Client: My target is citrate lyase acyl carrier protein from Pseudomonadota, possibly one domain of it: MLIRKESVAGTVESSDVMVYVAPAASGVSLEVNSSVGKQFDAQIRATVHEVLAQLGVTAVALKLEDRGALDCVLRARLKAALLRATDEPVDWGKVL

The starting design is a 90-residue minibinder: GEEEEEEGESEEEKKKKRKRLKKLFKKLKKKAKKLLKKFKKKKAKKGKKSMSKSEIGALPLAKKLVKENSPSPKNVYKMIVLLDLVEINQ

In silico complex, binder last:
């Protein structure tokens, strides 16, 4: 899946995460800013790479503003932002 | 983000996560009902022609999710993805 444009999903409210997506020439750039400190940094990064692998995204710039999002919230916001940033149609059977 | 279940989590932490999921699911369910009501009005007025591909594909999922009573992590995930992708019909 190719990232074609900038996108955003989520909010900066408590228990949510704001996910910013931009195209990258190659590789994955991942900035994580979390209000709950660095305790969950490794888990957040692992979740991000898992979702990228599931969608077949190999080149992207990501910025996350985390406010204590549950794992299911992070996955949902991340997937929504990535799908918003592509020209590919949404396949609801595969996305969910 | 916070993990929904981890090794070493106390019963108090698990209970807090379940409460957060339930509260969030209730909010998302209200949004999904509002969205479904909007689709019904749009469809009744002009039929399926007035709806985008994203809205048409999302309609069966929205109907299923508004009837869902289980505030599981999977259902919360499905609700958020659905609402985000439909509401971006710019």
């Amino acid at each position: 899946m190719l990232i074609r444009k900038e996108s955003v999903a989520g909010t900066v409210e408590s228990s949510d995460v704001m996910v910013y997506v931009a195209p990258a020439a190659s590789g994955v750039s991942l900035e994580v800013n979390s209000s709950v400190g660095k305790q969950f940094d490794a888990q957040i990064r692992a979740t991000v790479h898992e979702v990228l692998a599931q969608l077949g995204v190999t080149a992207v710039a990501l910025k996350l503003e985390d406010r204590g999002a549950l794992d299911c919230v992070l996955r949902a916001r991340l997937k929504a932002a990535l799908l918003r940033a592509t020209d590919e149609p949404v396949d609801w059977g595969k996305v969910l | 983000g916070e993990e929904e279940e981890e090794e070493g989590e106390s019963e108090e932490e698990k209970k807090k996560k379940r409460k957060r999921l339930k509260k969030l699911f209730k909010k998302l369910k209200k949004k999904a009902k509002k969205l479904l009501k909007k689709f019904k009005k749009k469809k009744a007025k002009k039929g399926k022609k007035s709806m985008s591909k994203s809205e048409i594909g999302a309609l069966p999922l929205a109907k299923k999710l508004v009837k869902e009573n289980s505030p599981s992590p999977k259902n919360v995930y499905k609700m958020i993805v659905l609402l985000d992708l439909v509401e971006i019909n710019q």

How does it sit?

Consultant: All structures and outcomes here are computed, not measured, with each effect drawn from comparing predicted interfaces.

The binder's third helix supplies most contacts. Its Pro73 and Val76 touch target Cys72, while its Tyr77, Ile80 and Val81 surround target Ala76. Binder Asp84 forms a salt bridge with target Arg77, and binder Leu85 nestles among target Ala80, Leu83, Val90 and Trp92. The second helix also meets that tryptophan, and the first rests against target Leu70.

Client: What happens with E2A and R20E in the binder?

Consultant: This candidate ranks about the same, so the start remains the baseline. Loop position 2 trades target Gly68 for Phe40. In the first helix, Glu20 keeps the hydrogen bond to target Ser15 but loses arginine's contacts with Gly68 and Leu70, at no evident net cost.

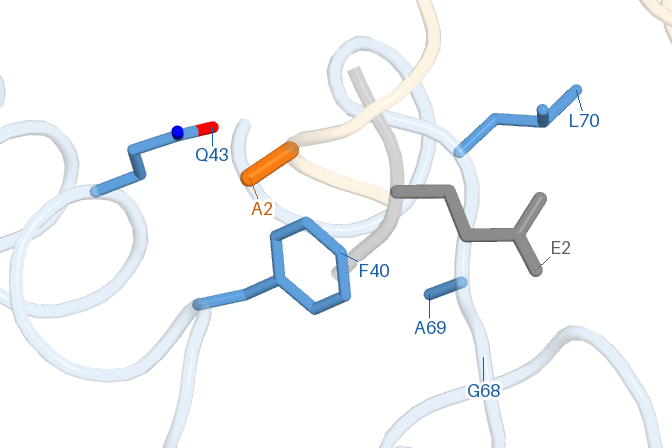
E2A is shown near target Phe40, Gly68 and Leu70, with the old side chain gray, the new one orange and target residues blue. The close-ups each come from a single predicted structure, whose polar contacts are dashed; the discussion ignores those that don't recur across predictions.

Client: And E2R with K78N?

Consultant: The ranking hardly moves, and neither is kept. Arg2 gives up target Gly68, while Asn78 in the third helix touches target Leu96 as lysine did. Binder Lys17 also leaves target Leu70.

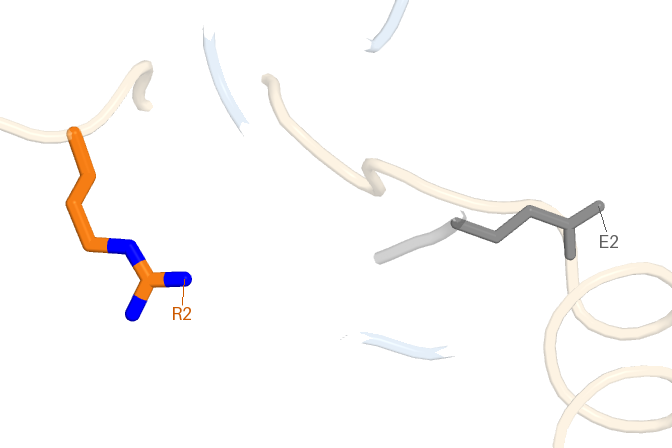
E2R is shown with the old binder overlaid on the new pose and no target residue nearby.

Client: What about S54T, in the second helix?

Consultant: It ranks better and becomes the baseline. Serine only grazed target Trp92, whereas threonine lies against Val90 and Trp92 and makes a backbone hydrogen bond to the latter. Its extra methyl group probably suits this nonpolar patch.

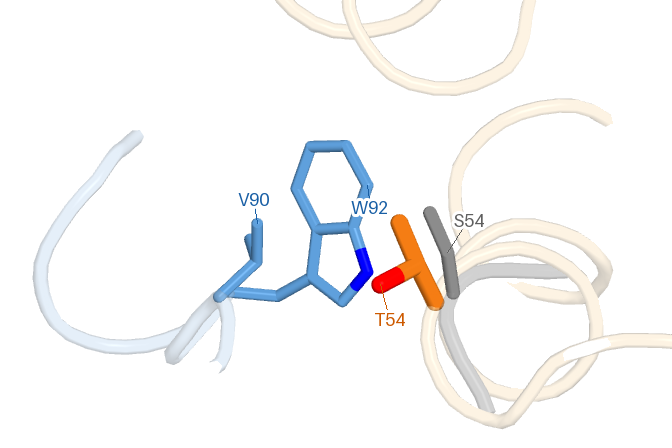
S54T is shown beside target Val90 and Trp92.

Client: How does L82V fare?

Consultant: It ranks level with the baseline, so Leu82 stays. Either side chain reaches target Trp92 from the third helix, suggesting that a smaller aliphatic group suffices.

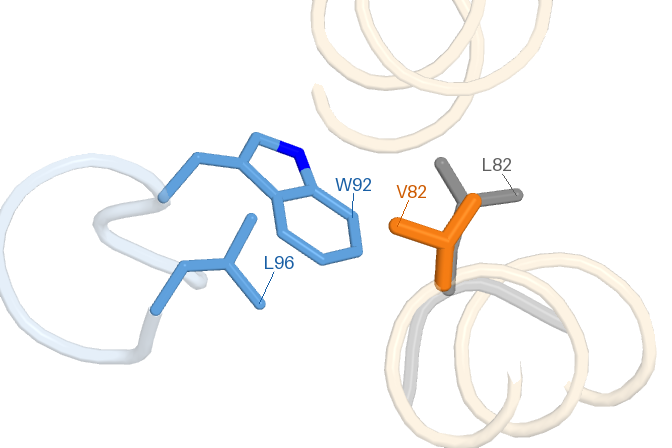
L82V is shown with target Trp92 and Leu96.

Client: Suppose we combine K27L and L85K.

Consultant: That candidate ranks far worse and is dropped. In the first helix, Leu27 loses lysine's salt bridge to target Glu13. Lys85 hydrogen-bonds to the backbone of target Leu83 but loses Ala80, and binder Thr54 loses its Val90 contact and its hydrogen bond to Trp92. Placing a charge among nonpolar side chains is a likely cost, though either mutation could contribute.

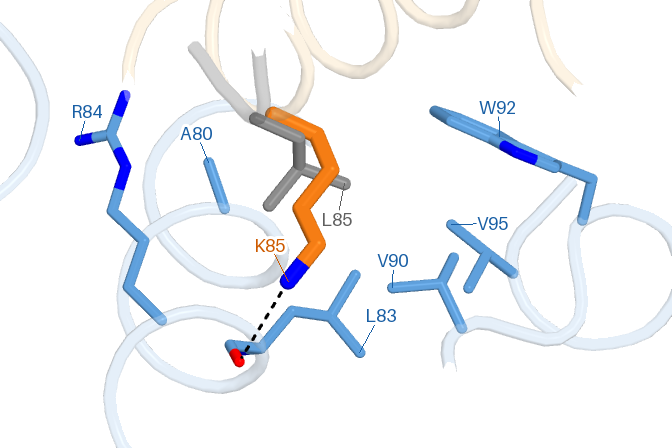
L85K is shown among target Ala80, Leu83, Val90 and Trp92.

Client: And L85A by itself?

Consultant: It ranks worse, so leucine remains. Alanine retains target Trp92 but no longer reaches Ala80, Leu83 or Val90, and binder Thr54 again loses its hydrogen bond. Leucine's bulk seems necessary to fill this hollow.

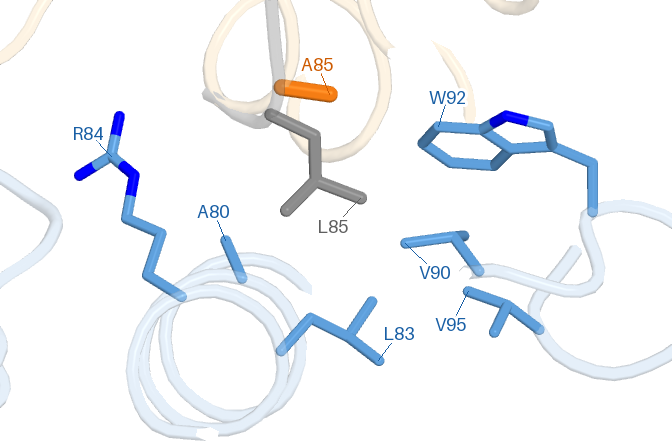
L85A is shown with target Ala80, Leu83, Val90 and Trp92.

Client: What does E2D do?

Consultant: The ranking is essentially unchanged, and so Glu2 stays. In the current baseline this loop residue has no lasting hold on the target, and the shorter aspartate finds none.

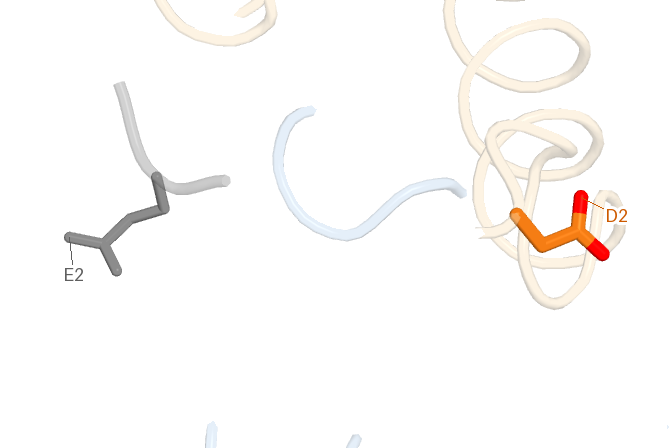
E2D is shown with the old binder superimposed on the new pose and no target residue in range.

Client: How about E4A?

Consultant: It ranks about the same and is left out. Binder Glu4 sat near the like charge of target Asp71 at the start, but has no stable contact in this baseline, and neither does alanine. There may be little repulsion to relieve.

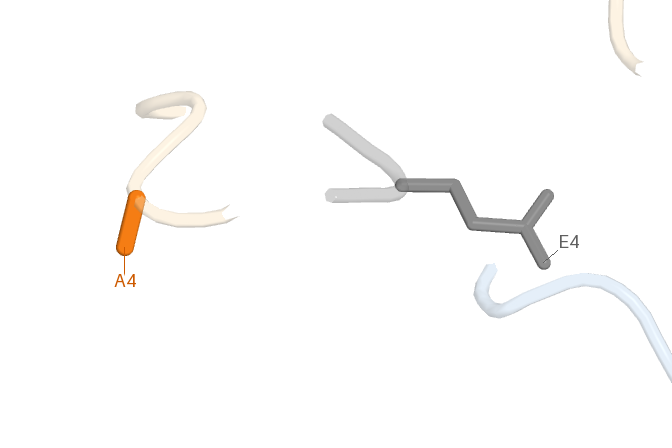
E4A is shown with the old binder laid over the new pose, without nearby target residues.

Client: And E5D with E6W, in the same loop?

Consultant: The pair ranks alongside the baseline, which stands. Glu6 merely brushed target Gln43, and neither new residue settles on the target. Even a large aromatic group seems to add little without a partner surface.

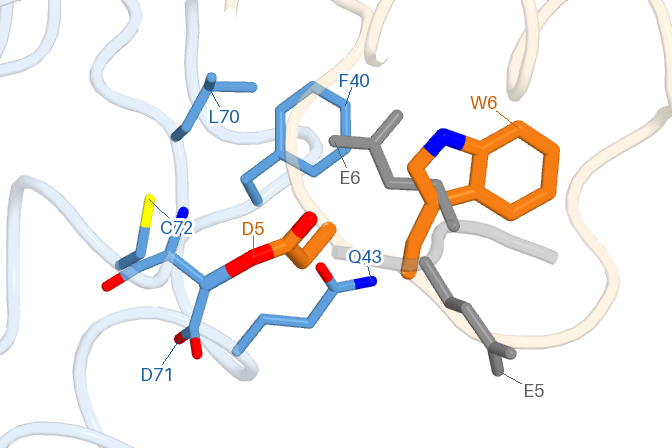
E5D and E6W are shown with target Phe40, Gln43 and Asp71.

Client: What comes of L82Y?

Consultant: A worse ranking, so it is set aside. Tyrosine touches target Trp92 just as leucine did, so the contacts don't explain the drop. Since valine is tolerated, the larger ring or its hydroxyl may fit poorly.

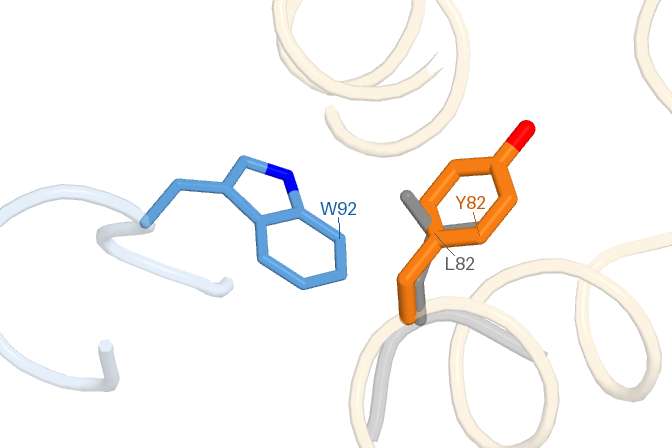
L82Y is shown next to target Trp92.

Client: And V81Y, one position earlier?

Consultant: This ranks worse, and Val81 stays. Valine touches target Ala76 and Leu96. Tyrosine leaves Ala76, adds Lys79, Leu83 and Trp92, and hydrogen-bonds to the Trp92 backbone. Meanwhile binder Thr54 loses its hydrogen bond and its contact with target Val90, and binder Leu61 loses Trp92. The ring appears to win its contacts at the second helix's expense.

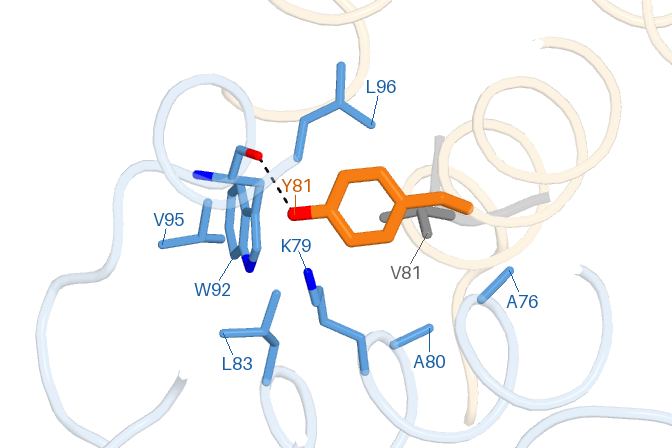
V81Y is shown among target Ala76, Lys79, Leu83, Trp92 and Leu96.

Client: What about T54L together with D84M?

Consultant: They rank far worse and are discarded. Leu54 keeps target Val90 but loses Trp92. Met84 lies against target Ala9, Arg77 and Ala80, without aspartate's salt bridge to Arg77 or the backbone hydrogen bond to Arg84. Binder Leu85 also loses target Val90. Nonpolar contact apparently fails to replace these interactions, but the blame can't be divided between the mutations.

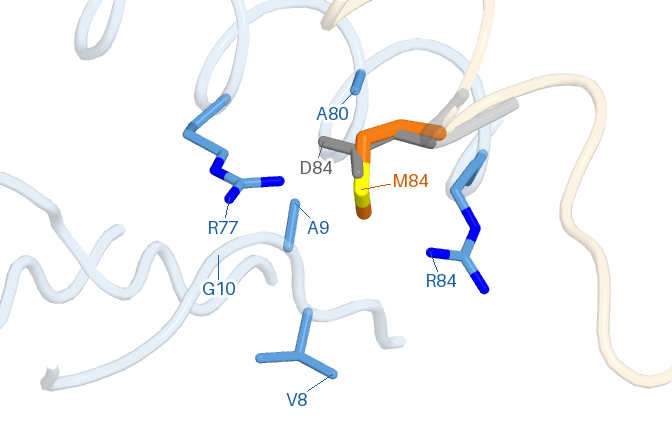
D84M is shown with target Ala9, Arg77, Ala80 and Arg84.

Client: How do R20L and Y77F do?

Consultant: This candidate ranks better, so both join Thr54 in the baseline. Leu20 exchanges arginine's hydrogen bonds to target Ser15 and Gly68 for close contact with Ser15 and Leu70. Phe77 gives up tyrosine's hydrogen bonds to target Lys79 and Val95, still rests on Arg75, Ala76 and Lys79, and adds Leu96. Those bonds may have offered little over bonding to water, though neither mutation can be credited alone.

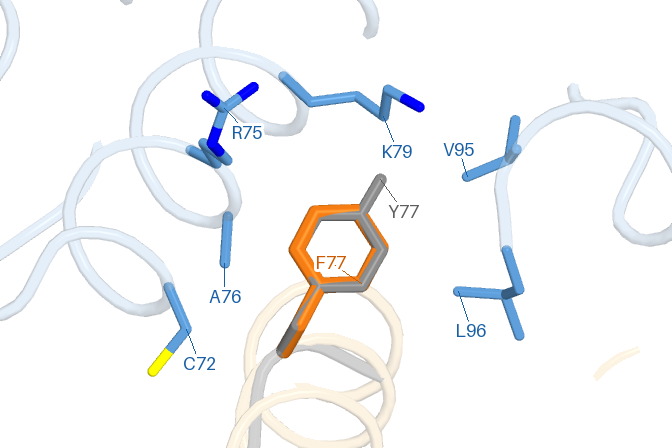
Y77F is shown against target Arg75, Ala76, Lys79, Val95 and Leu96.

Client: What happens with L85Q and E87Q?

Consultant: The pair ranks worse and isn't adopted. Gln85 hydrogen-bonds to the backbone of target Ala80 but loses Val90. Binder Thr54 parts from target Trp92, although binder Val81 gains Trp92 and Leu82 gains target Leu96. Loop position 87 loses only a glancing touch on target Arg84, so polarity at 85 is the likelier cause.

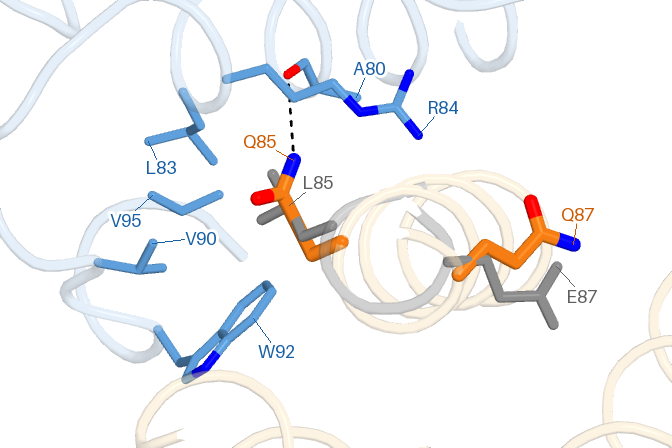
L85Q and E87Q are shown with target Ala80, Leu83, Arg84, Val90 and Trp92.

Client: And L20R with P73S?

Consultant: It ranks worse, leaving the baseline intact. Arg20 recovers its hydrogen bonds to target Ser15 and Gly68, Ser73 touches target Cys72 as proline did, and binder Leu61 gains target Leu96. These contacts don't account for the decline. Losing leucine's nonpolar surface or proline's rigidity could each matter.

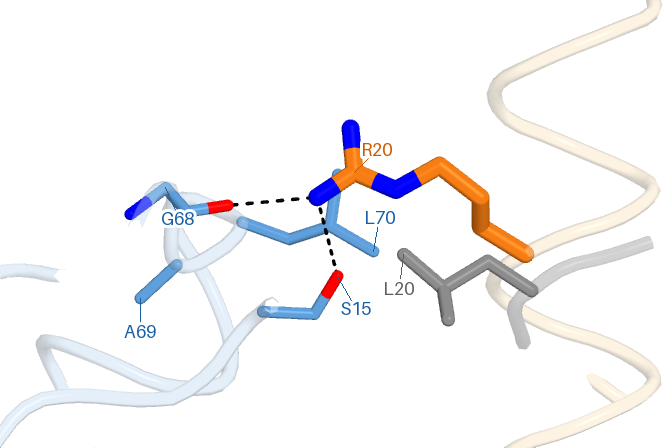
L20R is shown near target Ser15, Gly68 and Leu70.

Client: What does K53S do?

Consultant: It makes no real difference to the ranking, and Lys53 is retained. Although it neighbours Thr54 in the second helix, this position engages the target with neither side chain.

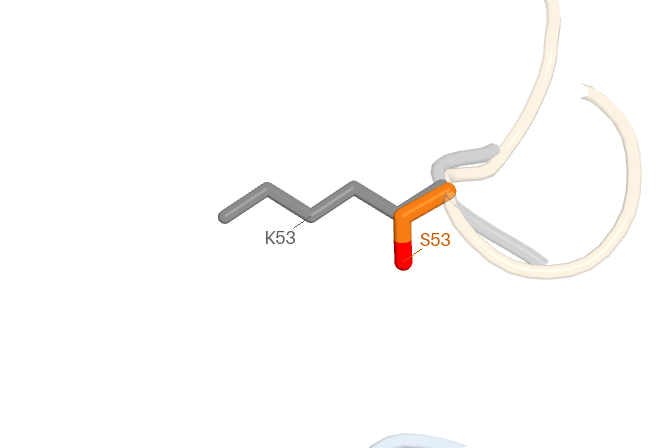
K53S is shown with no target residue close enough to draw.

Client: How about P73S with D84A?

Consultant: Together they rank worse and aren't carried forward. Ser73 still meets target Cys72. Ala84 keeps the backbone hydrogen bond to target Arg84 but loses the Arg77 salt bridge, and both it and binder Leu85 lose target Ala80. The missing charge pair is a plausible cause, but P73S also appears in another worse candidate and may contribute.

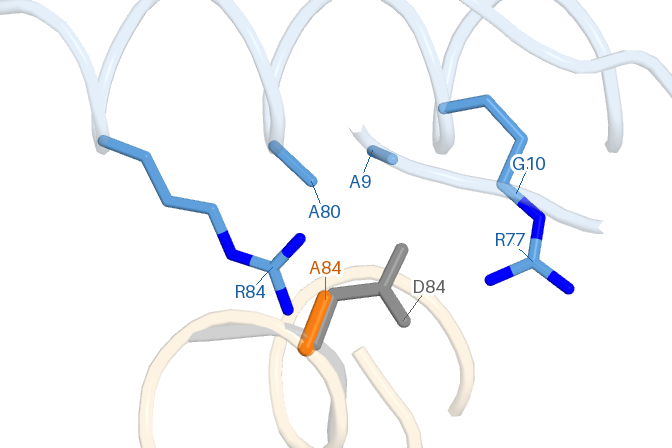
D84A is shown with target Arg77, Ala80 and Arg84.

Client: Which design comes out best overall?

Consultant: The one carrying R20L, S54T and Y77F, which ranks better than the start and has a confidently predicted interface: GEEEEEEGESEEEKKKKRKLLKKLFKKLKKKAKKLLKKFKKKKAKKGKKSMSKTEIGALPLAKKLVKENSPSPKNVFKMIVLLDLVEINQ

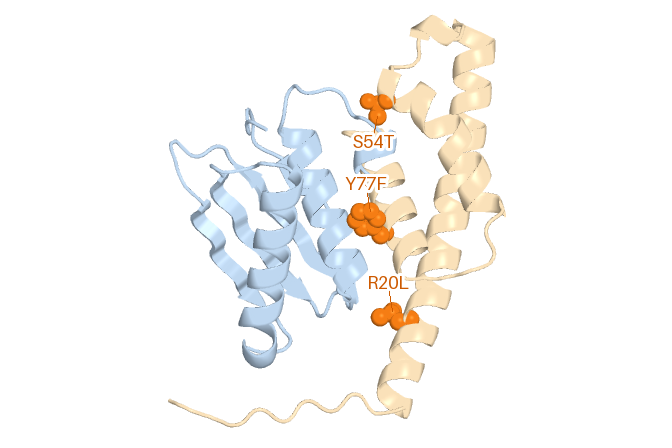
The whole final complex is shown with the target pale blue, the binder pale orange and the side chains changed from the start as orange spheres.

Client: So what does this target want from a binder?

Consultant: The predictions favor a largely nonpolar helix face, with binder Phe77, Ile80, Val81 and Leu85 covering the target from Ala76 to Trp92 and Leu96. Single mutations support leucine over alanine at 85, compact valine over tyrosine at 81, leucine or valine at 82, and threonine over serine at 54, beside target Val90 and Trp92.

With less certainty, because the evidence comes from paired mutations, they favor binder Asp84 opposite target Arg77, Leu20 together with Phe77, and keeping Pro73.

They disfavor tyrosine at 81 or 82, a small side chain at 85, and probably a polar or charged one there too. Mutations in the binder's opening loop or at 53 offer little, and new contacts seem a poor bargain when they disturb the existing fit around target Trp92.